# Editing an antibody against heat shock protein 15

The target is heat shock protein 15 from Paracoccus: MTDSPDGLRLDKWLFFARVFKSRAIAVERVEGGGVRVNDQPCNKPGKLVRPGDRVVVSAFGQVRALEITALGQRRGPATEAQALYHDLDEPA

The starting antibody Fv, numbered sequentially along each chain: VH: EVQLVQSGAEVKKPGSSVKVSCKASGGTFSLSAISWVRQAPGQGLEWMGGIGLIDGDTNYAQKFQGRVTITADESTSTAYMELSSLRSEDTAVYYCARKDYFSREQSVSWGQGTLVTVSS VL: NFMLTQPHSVSESPGKTVTISCTRSSGSISKYHVYWYQQRPGSAPTTVIYRNSERPSGVPDRFSGSIDSSSNSASLTISGLKTEDEADYYCQSFDYSIGMTVFGGGTKLTVL

A model of the two together, with the target as the first chain:
Amino acid sequence: MTDSPDGLRLDKWLFFARVFKSRAIAVERVEGGGVRVNDQPCNKPGKLVRPGDRVVVSAFGQVRALEITALGQRRGPATEAQALYHDLDEPA
Amino acid sequence: EVQLVQSGAEVKKPGSSVKVSCKASGGTFSLSAISWVRQAPGQGLEWMGGIGLIDGDTNYAQKFQGRVTITADESTSTAYMELSSLRSEDTAVYYCARKDYFSREQSVSWGQGTLVTVSS
Amino acid sequence: NFMLTQPHSVSESPGKTVTISCTRSSGSISKYHVYWYQQRPGSAPTTVIYRNSERPSGVPDRFSGSIDSSSNSASLTISGLKTEDEADYYCQSFDYSIGMTVFGGGTKLTVL
Repeated sequence: MTDSPDGLRLDKWLFFARVFKSRAIAVERVEGGGVRVNDQPCNKPGKLVRPGDRVVVSAFGQVRALEITALGQRRGPATEAQALYHDLDEPA
Repeated sequence: EVQLVQSGAEVKKPGSSVKVSCKASGGTFSLSAISWVRQAPGQGLEWMGGIGLIDGDTNYAQKFQGRVTITADESTSTAYMELSSLRSEDTAVYYCARKDYFSREQSVSWGQGTLVTVSS
Repeated sequence: NFMLTQPHSVSESPGKTVTISCTRSSGSISKYHVYWYQQRPGSAPTTVIYRNSERPSGVPDRFSGSIDSSSNSASLTISGLKTEDEADYYCQSFDYSIGMTVFGGGTKLTVL
């Protein structure tokens, strides 16, 4: 199920976290340059991400900054997905 | 301090196009998003679309899809909104708004507005 | 898709407190940040609250924002009302999961 014990592919994480509605869209946005990981451009959908990593996403004419708090095991309901990250522009 | 300065007022005929510019200073332009919002006389704020400046990804409100084009030029820190096939109902003040995700203050900054009048 | 509903107008006396509501029609109000904008007549909007409850520099602390998950609404509260607070107020939210930016219809605040 998981790609590795301590990491998850960026495209899968974006899908599990409900950042994108499909994995194909997540792959497309990563390959298209719409995602940064820890302040560096990332065009590799298979890059492994871990809790503590910061992901910046461009989509829908907007930019969103997220800190990964968990990798998840599936694309669950919205409340489960929200538990996978801390939105860096959310209230403390 | 983030500042947005828009191009001047325009008077246009029905059926023509208008292109409004929004020059940004301060913050990190490439890490921000620019939205375009209009306000017809006596009306509320209406979102038209936006552009994420990391990769130029755009999104448009369905009402304006096909008539609006939003672009940006990173070398001049300027965003543009072009609205085509103008009609009298497009008479409004057009605003740009900028959200920076990596500045000290993650607030939204607004341009001063550009009045576009569409009349025969 | 969703709407943000605000009262059309509110009024209150100088020195008093007013609360302007912003109710989300579907989906959770608390999932994405709510912003509040003030627009005085003839002027561009300015941000008075970002990220639900934060004030930009220069906004007095008598402006506050909050979220109420049980009523699925956001609120802008202005205490110690001054005549200069008379303006239109708009809430705004962006639902990143569907790519939808929504403004509330606006609330005209009259300070009597």

Every structure and binding effect described here is a computational prediction, not a measurement.

## Round 1: Light-chain Y96E

Q: Light-chain Y96, in CDR-L3, rests against target Q62 and R64. What does Y96E do?

A: Predicted binding is reduced, so the starting design remains the template, the best design so far. The variant cannot be placed reliably on the target. Glutamate could in principle pair with R64, but the aromatic ring probably matters more.

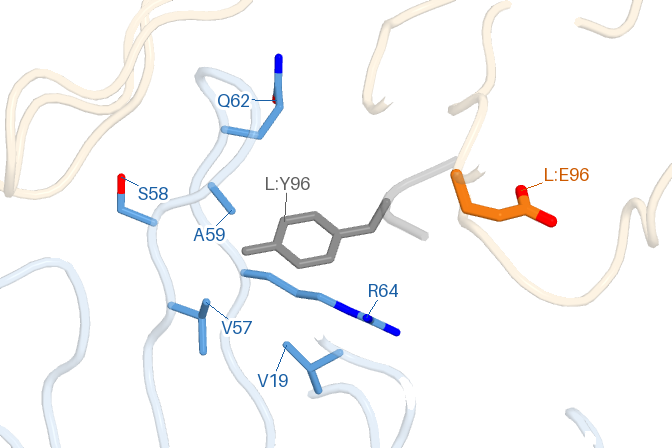
Light-chain Y96E laid onto the earlier pose near target Q62 and R64, with the old side chain gray, the new one orange and target residues blue. Throughout, dashed lines are the polar contacts of just the one model drawn; the text counts only contacts that most of the models share.

## Round 2: Light-chain G99R

Q: Light-chain G99, also in CDR-L3, just grazes target F60. How does G99R fare?

A: It ranks worse and is dropped. No dependable pose emerges, though a long, charged side chain may be hard to fit where glycine sits.

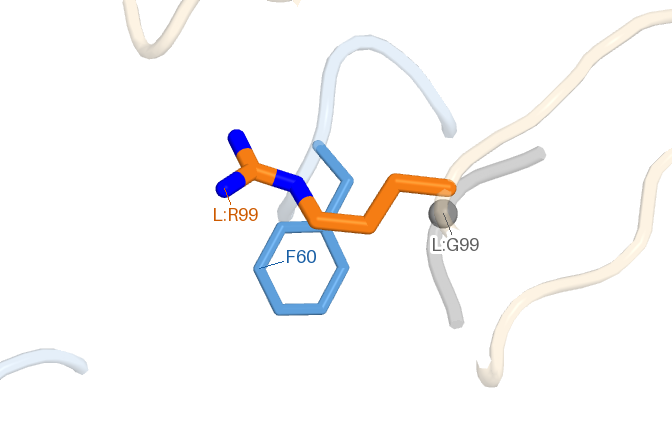
Light-chain G99R beside target F60.

## Round 3: Heavy-chain G50T

Q: In CDR-H2, heavy-chain G50 makes faint contact with target G61. What happens with G50T?

A: The edit reduces predicted binding, and the template stands. The new contacts are uncertain; threonine's branched side chain might crowd its neighbors.

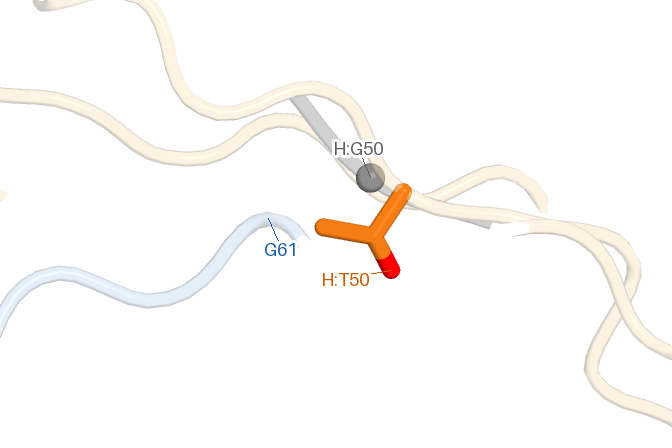
Heavy-chain G50T near target G61.

## Round 4: Heavy-chain N59Y and F102D, light-chain R51N

Q: Heavy-chain N59 (CDR-H2) touches target F60, and heavy-chain F102 (CDR-H3) touches target V56. Light-chain R51 (CDR-L2) lies against target D89 and hydrogen-bonds to its backbone. What do N59Y, F102D and R51N do together?

A: The combination ranks worse and is discarded. Its pose is unresolved. Putting a charge beside hydrophobic V56 or removing a positive one near D89 could be costly, but no single edit can be blamed.

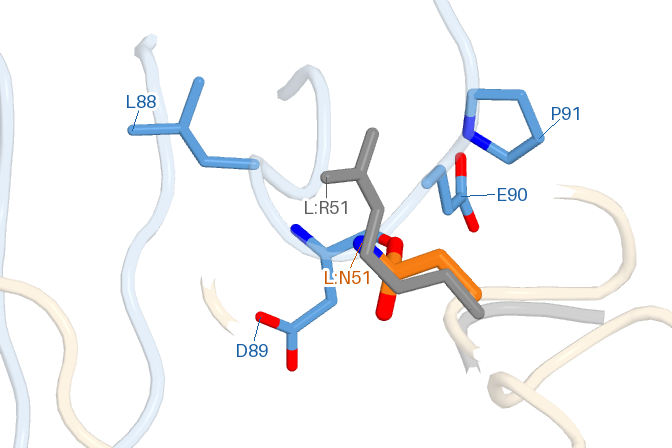
Light-chain R51N with target L88, D89, E90 and P91.

## Round 5: Heavy-chain Y101L

Q: Heavy-chain Y101, in CDR-H3, sits against target V63 and R64 and hydrogen-bonds to the V63 backbone. How does Y101L compare?

A: Predicted binding is improved, making this the template. Leucine keeps contact with V63 and R64 and reaches target V56, while heavy-chain K99 picks up the V63 hydrogen bond. Heavy-chain F102 lets go of V56, and light-chain Y96 of target Q62. A compact aliphatic side chain may fit these strand valines better.

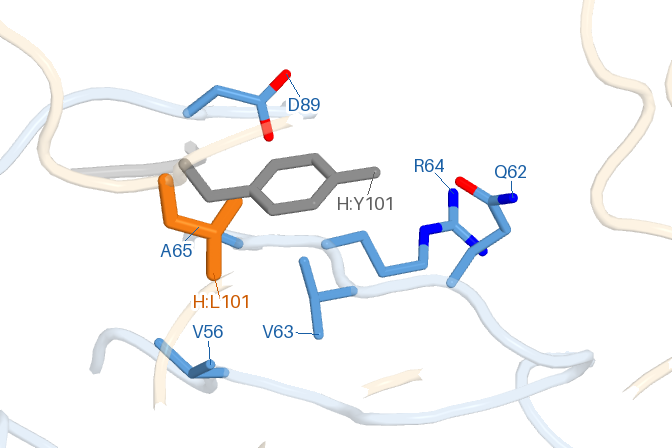
Heavy-chain Y101L among target V56, V63 and R64.

## Round 6: Heavy-chain I54L and K99R, light-chain H33N

Q: Heavy-chain I54 (CDR-H2) contacts target G34, S58 and V63, and heavy-chain K99 (CDR-H3) bonds to the V63 backbone. Light-chain H33 (CDR-L1) has no consistent partner in this template. What follows from I54L, K99R and H33N?

A: The trio ranks better and is carried forward. L54 meets target G34, R36 and S58. R99 keeps the backbone bond and adds a salt bridge to target D89, while N33 hydrogen-bonds to the D89 backbone and touches target E90. Nearby, heavy-chain F102 settles against target V56 and A65. Closer pairing with the acidic loop plausibly helps, though the credit cannot be divided.

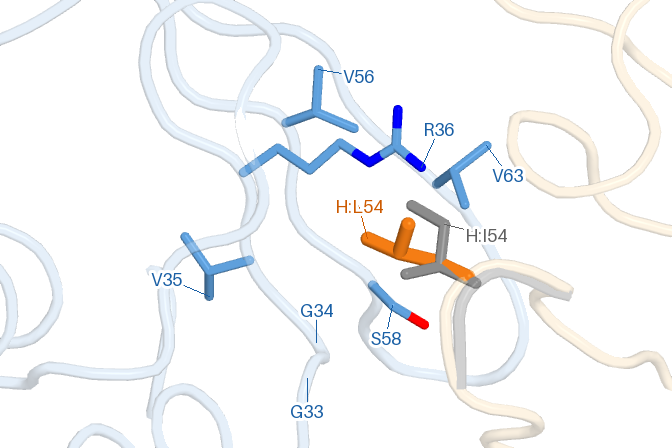
Heavy-chain I54L with target G34, R36, S58 and V63.

## Round 7: Heavy-chain D57N

Q: Heavy-chain D57, in CDR-H2, forms a salt bridge with target R29 and hydrogen-bonds to the target backbone at F60 and G61. What does D57N do?

A: Predicted binding is essentially unchanged, and the template keeps aspartate. Asparagine loses the salt bridge but holds the backbone bonds and touches target R29 and A59, suggesting that the charge is dispensable.

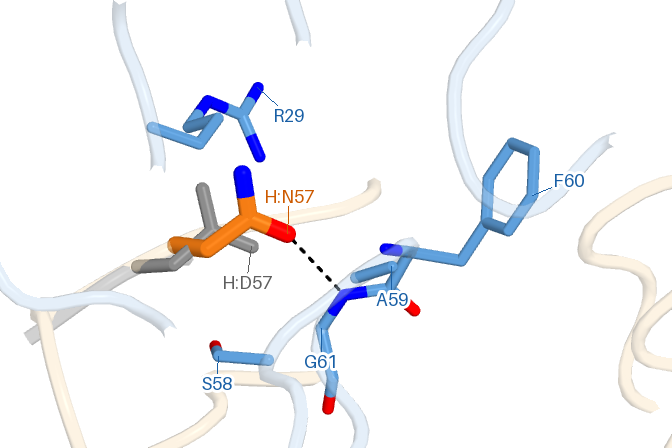
Heavy-chain D57N beside target R29, A59, F60 and G61.

## Round 8: Heavy-chain N59W

Q: Heavy-chain N59 leans on target F60. What is the effect of N59W?

A: The variant ranks worse and is set aside. Tryptophan still contacts F60; elsewhere, heavy-chain L54 gains target V35 and light-chain R51 loses a hydrogen bond to the target's E90 backbone. The big ring apparently adds bulk without finding new partners.

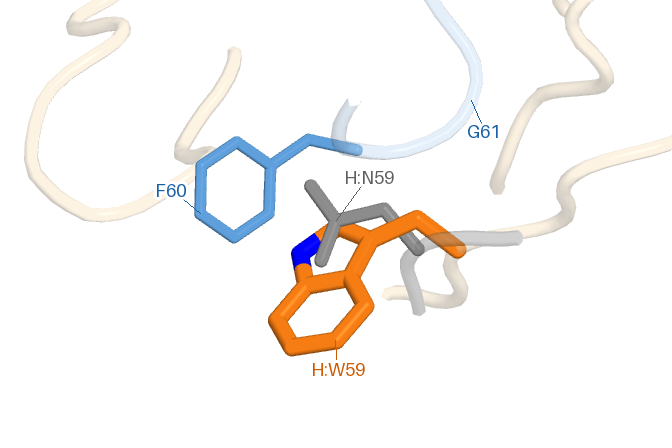
Heavy-chain N59W next to target F60 and G61.

## Round 9: Heavy-chain S32T, R99Q and L101G

Q: Heavy-chain S32 (CDR-H1) brushes target V63. On the same chain, R99 bonds to target V63 and D89, and L101 covers target V63, R64 and A65. How do S32T, R99Q and L101G fare together?

A: Predicted binding is greatly reduced, and none is kept. There is no trustworthy pose. Losing both the positive charge and the leucine surface is a likely cause, but these edits are not separated.

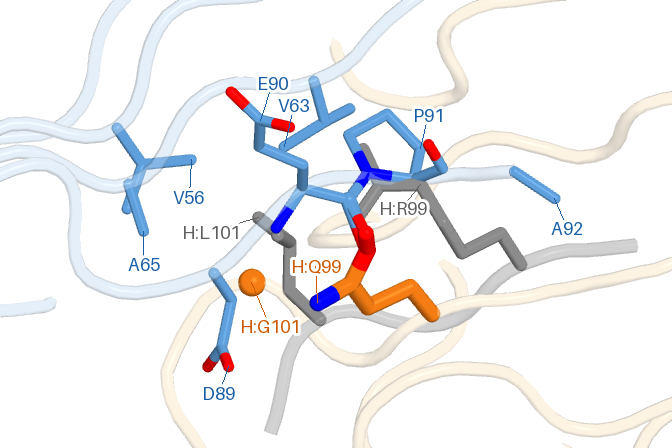
Heavy-chain L101G and R99Q near target V56, V63, A65 and D89.

## Round 10: Light-chain Y96F

Q: Light-chain Y96 now rests on target R64. What happens when Y96F removes its hydroxyl?

A: The ranking is about the same, so tyrosine stays. Phenylalanine touches target Q62, R64 and E90, while light-chain R51 loses contacts with target D89. The hydroxyl seems to contribute little.

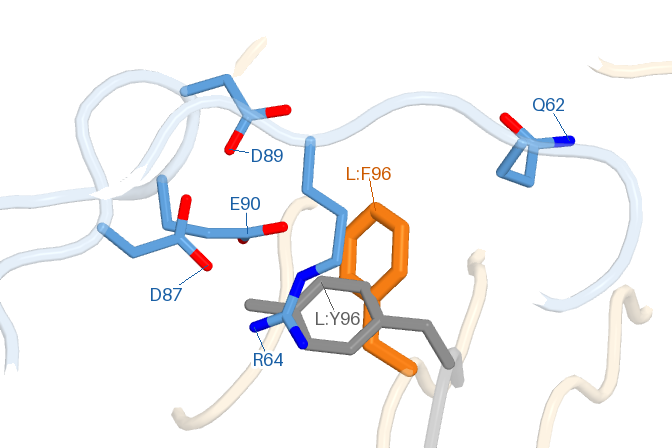
Light-chain Y96F with target Q62, R64 and E90.

## Round 11: Heavy-chain I51L

Q: Heavy-chain I51, in CDR-H2, only skims target G61. How does I51L perform?

A: It ranks worse, leaving the template as it is. Leucine's contact is equally faint, but among other shifts, neighboring heavy-chain G52 loses its backbone hydrogen bond to G61. Isoleucine may help hold the loop in shape.

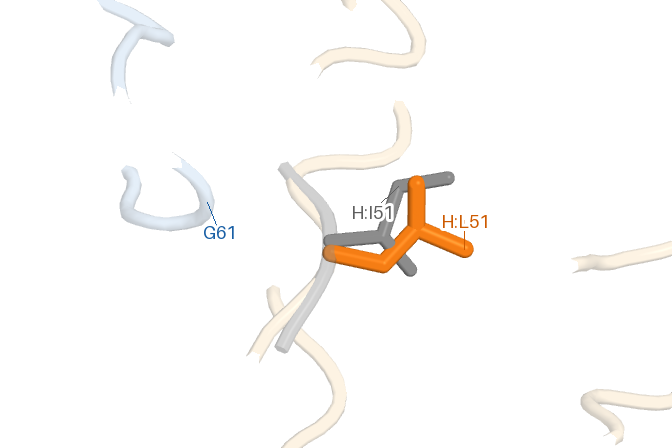
Heavy-chain I51L near target G61.

## Round 12: Heavy-chain D55G

Q: Heavy-chain D55, in CDR-H2, forms a salt bridge with target R29, touches target G34 and hydrogen-bonds to target S58. What does D55G do?

A: The edit improves predicted binding and joins the template. Glycine itself only brushes target G32, G33 and G34. However, the heavy-chain G52 backbone now bonds to S58, and heavy-chain L54 trades its packing against S58 for target V35 and V56. Removing the side chain may let the loop settle against this glycine-rich stretch.

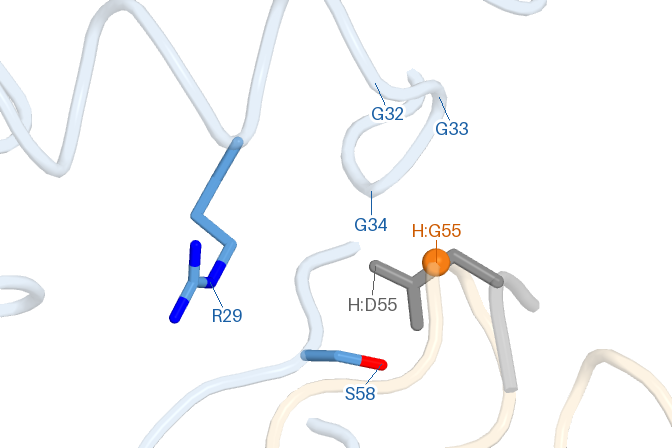
Heavy-chain D55G with target R29, G32, G33, G34 and S58.

## Round 13: Heavy-chain R99F

Q: Heavy-chain R99 links the target's V63 backbone and D89 side chain. What comes of R99F?

A: Predicted binding is reduced, so arginine stays. Phenylalanine hardly reaches V63 and can supply neither the hydrogen bond nor the salt bridge, which probably explains the loss.

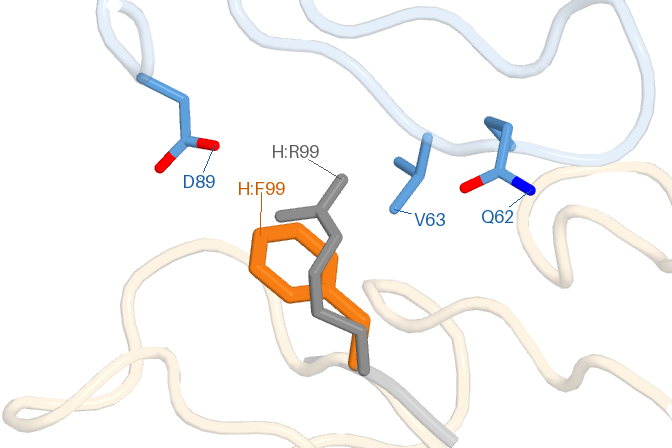
Heavy-chain R99F beside target Q62, V63 and D89.

## Round 14: Heavy-chain G52N

Q: In CDR-H2, the backbone of heavy-chain G52 hydrogen-bonds to target S58 and G61. How does G52N fare?

A: This variant ranks far worse and is rejected. Its placement is uncertain, but such a close backbone approach probably leaves no room for a side chain.

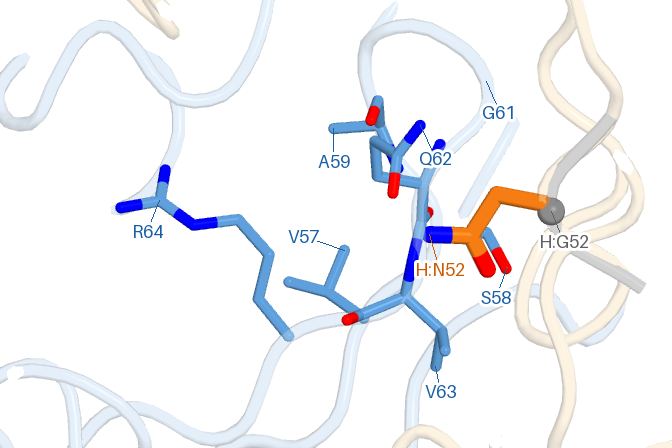
Heavy-chain G52N laid onto the earlier pose near target S58, G61 and V63.

## Round 15: Light-chain F94N

Q: Light-chain F94, in CDR-L3, lies against target Q62. What is the effect of F94N?

A: Predicted binding is improved, and the variant becomes the template. Asparagine makes only slight contact with Q62, and heavy-chain L101 loses touch with target V56. These contacts do not explain the gain.

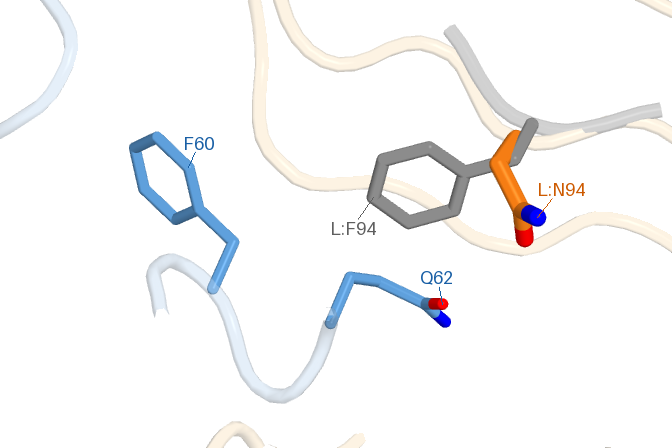
Light-chain F94N near target F60 and Q62.

## Round 16: Light-chain Y96Q

Q: Light-chain Y96 now spans target Q62, R64 and E90. How does Y96Q compare?

A: It ranks worse and is not adopted. Glutamine retains only R64, and heavy-chain N59 and light-chain N33 lose hydrogen bonds to the target. Alongside Y96E and Y96F, this suggests that a broad aromatic face suits the site.

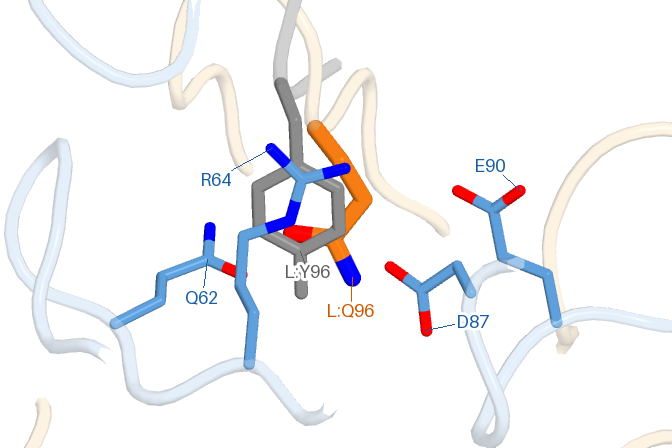
Light-chain Y96Q with target Q62, R64 and E90.

## The resulting design

The best design comes from round 15 and ranks far better than the start. It carries heavy-chain I54L, D55G, K99R and Y101L, plus light-chain H33N and F94N.

Its sequence: VH: EVQLVQSGAEVKKPGSSVKVSCKASGGTFSLSAISWVRQAPGQGLEWMGGIGLLGGDTNYAQKFQGRVTITADESTSTAYMELSSLRSEDTAVYYCARRDLFSREQSVSWGQGTLVTVSS VL: NFMLTQPHSVSESPGKTVTISCTRSSGSISKYNVYWYQQRPGSAPTTVIYRNSERPSGVPDRFSGSIDSSSNSASLTISGLKTEDEADYYCQSNDYSIGMTVFGGGTKLTVL

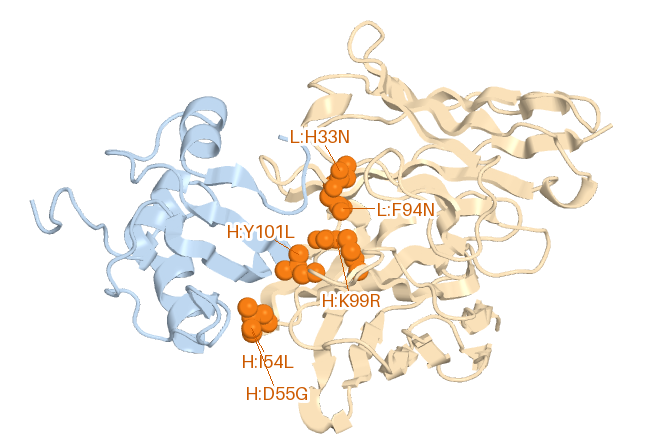
The whole final complex, with the target pale blue, the binder pale orange and side chains that differ from the start as orange spheres.

## What this target wants from a binder

The predictions favor a CDR-H2 whose backbone lies close to target S58 and G61, with glycine at heavy-chain 50, 52 and 55 and isoleucine at 51. Small polar residues at heavy-chain 57 and 59 hydrogen-bond to the target backbone, and the charge at 57 appears optional.

Over target V56, V63 and A65, the favored design places hydrophobic heavy-chain L54, L101 and F102, with leucine preferred to tyrosine at 101. Target D89 and E90 take polar partners: positive heavy-chain R99 and light-chain R51, and hydrogen-bonding light-chain N33. The evidence for L54 and N33 comes only from a combined round. In the light chain, an aromatic ring is favored at 96, while asparagine outranks phenylalanine at 94.

The predictions argue against added bulk at heavy-chain 50, 52 or 59, arginine at light-chain 99, an uncharged residue at heavy-chain 99, and a flexible polar side chain at light-chain 96.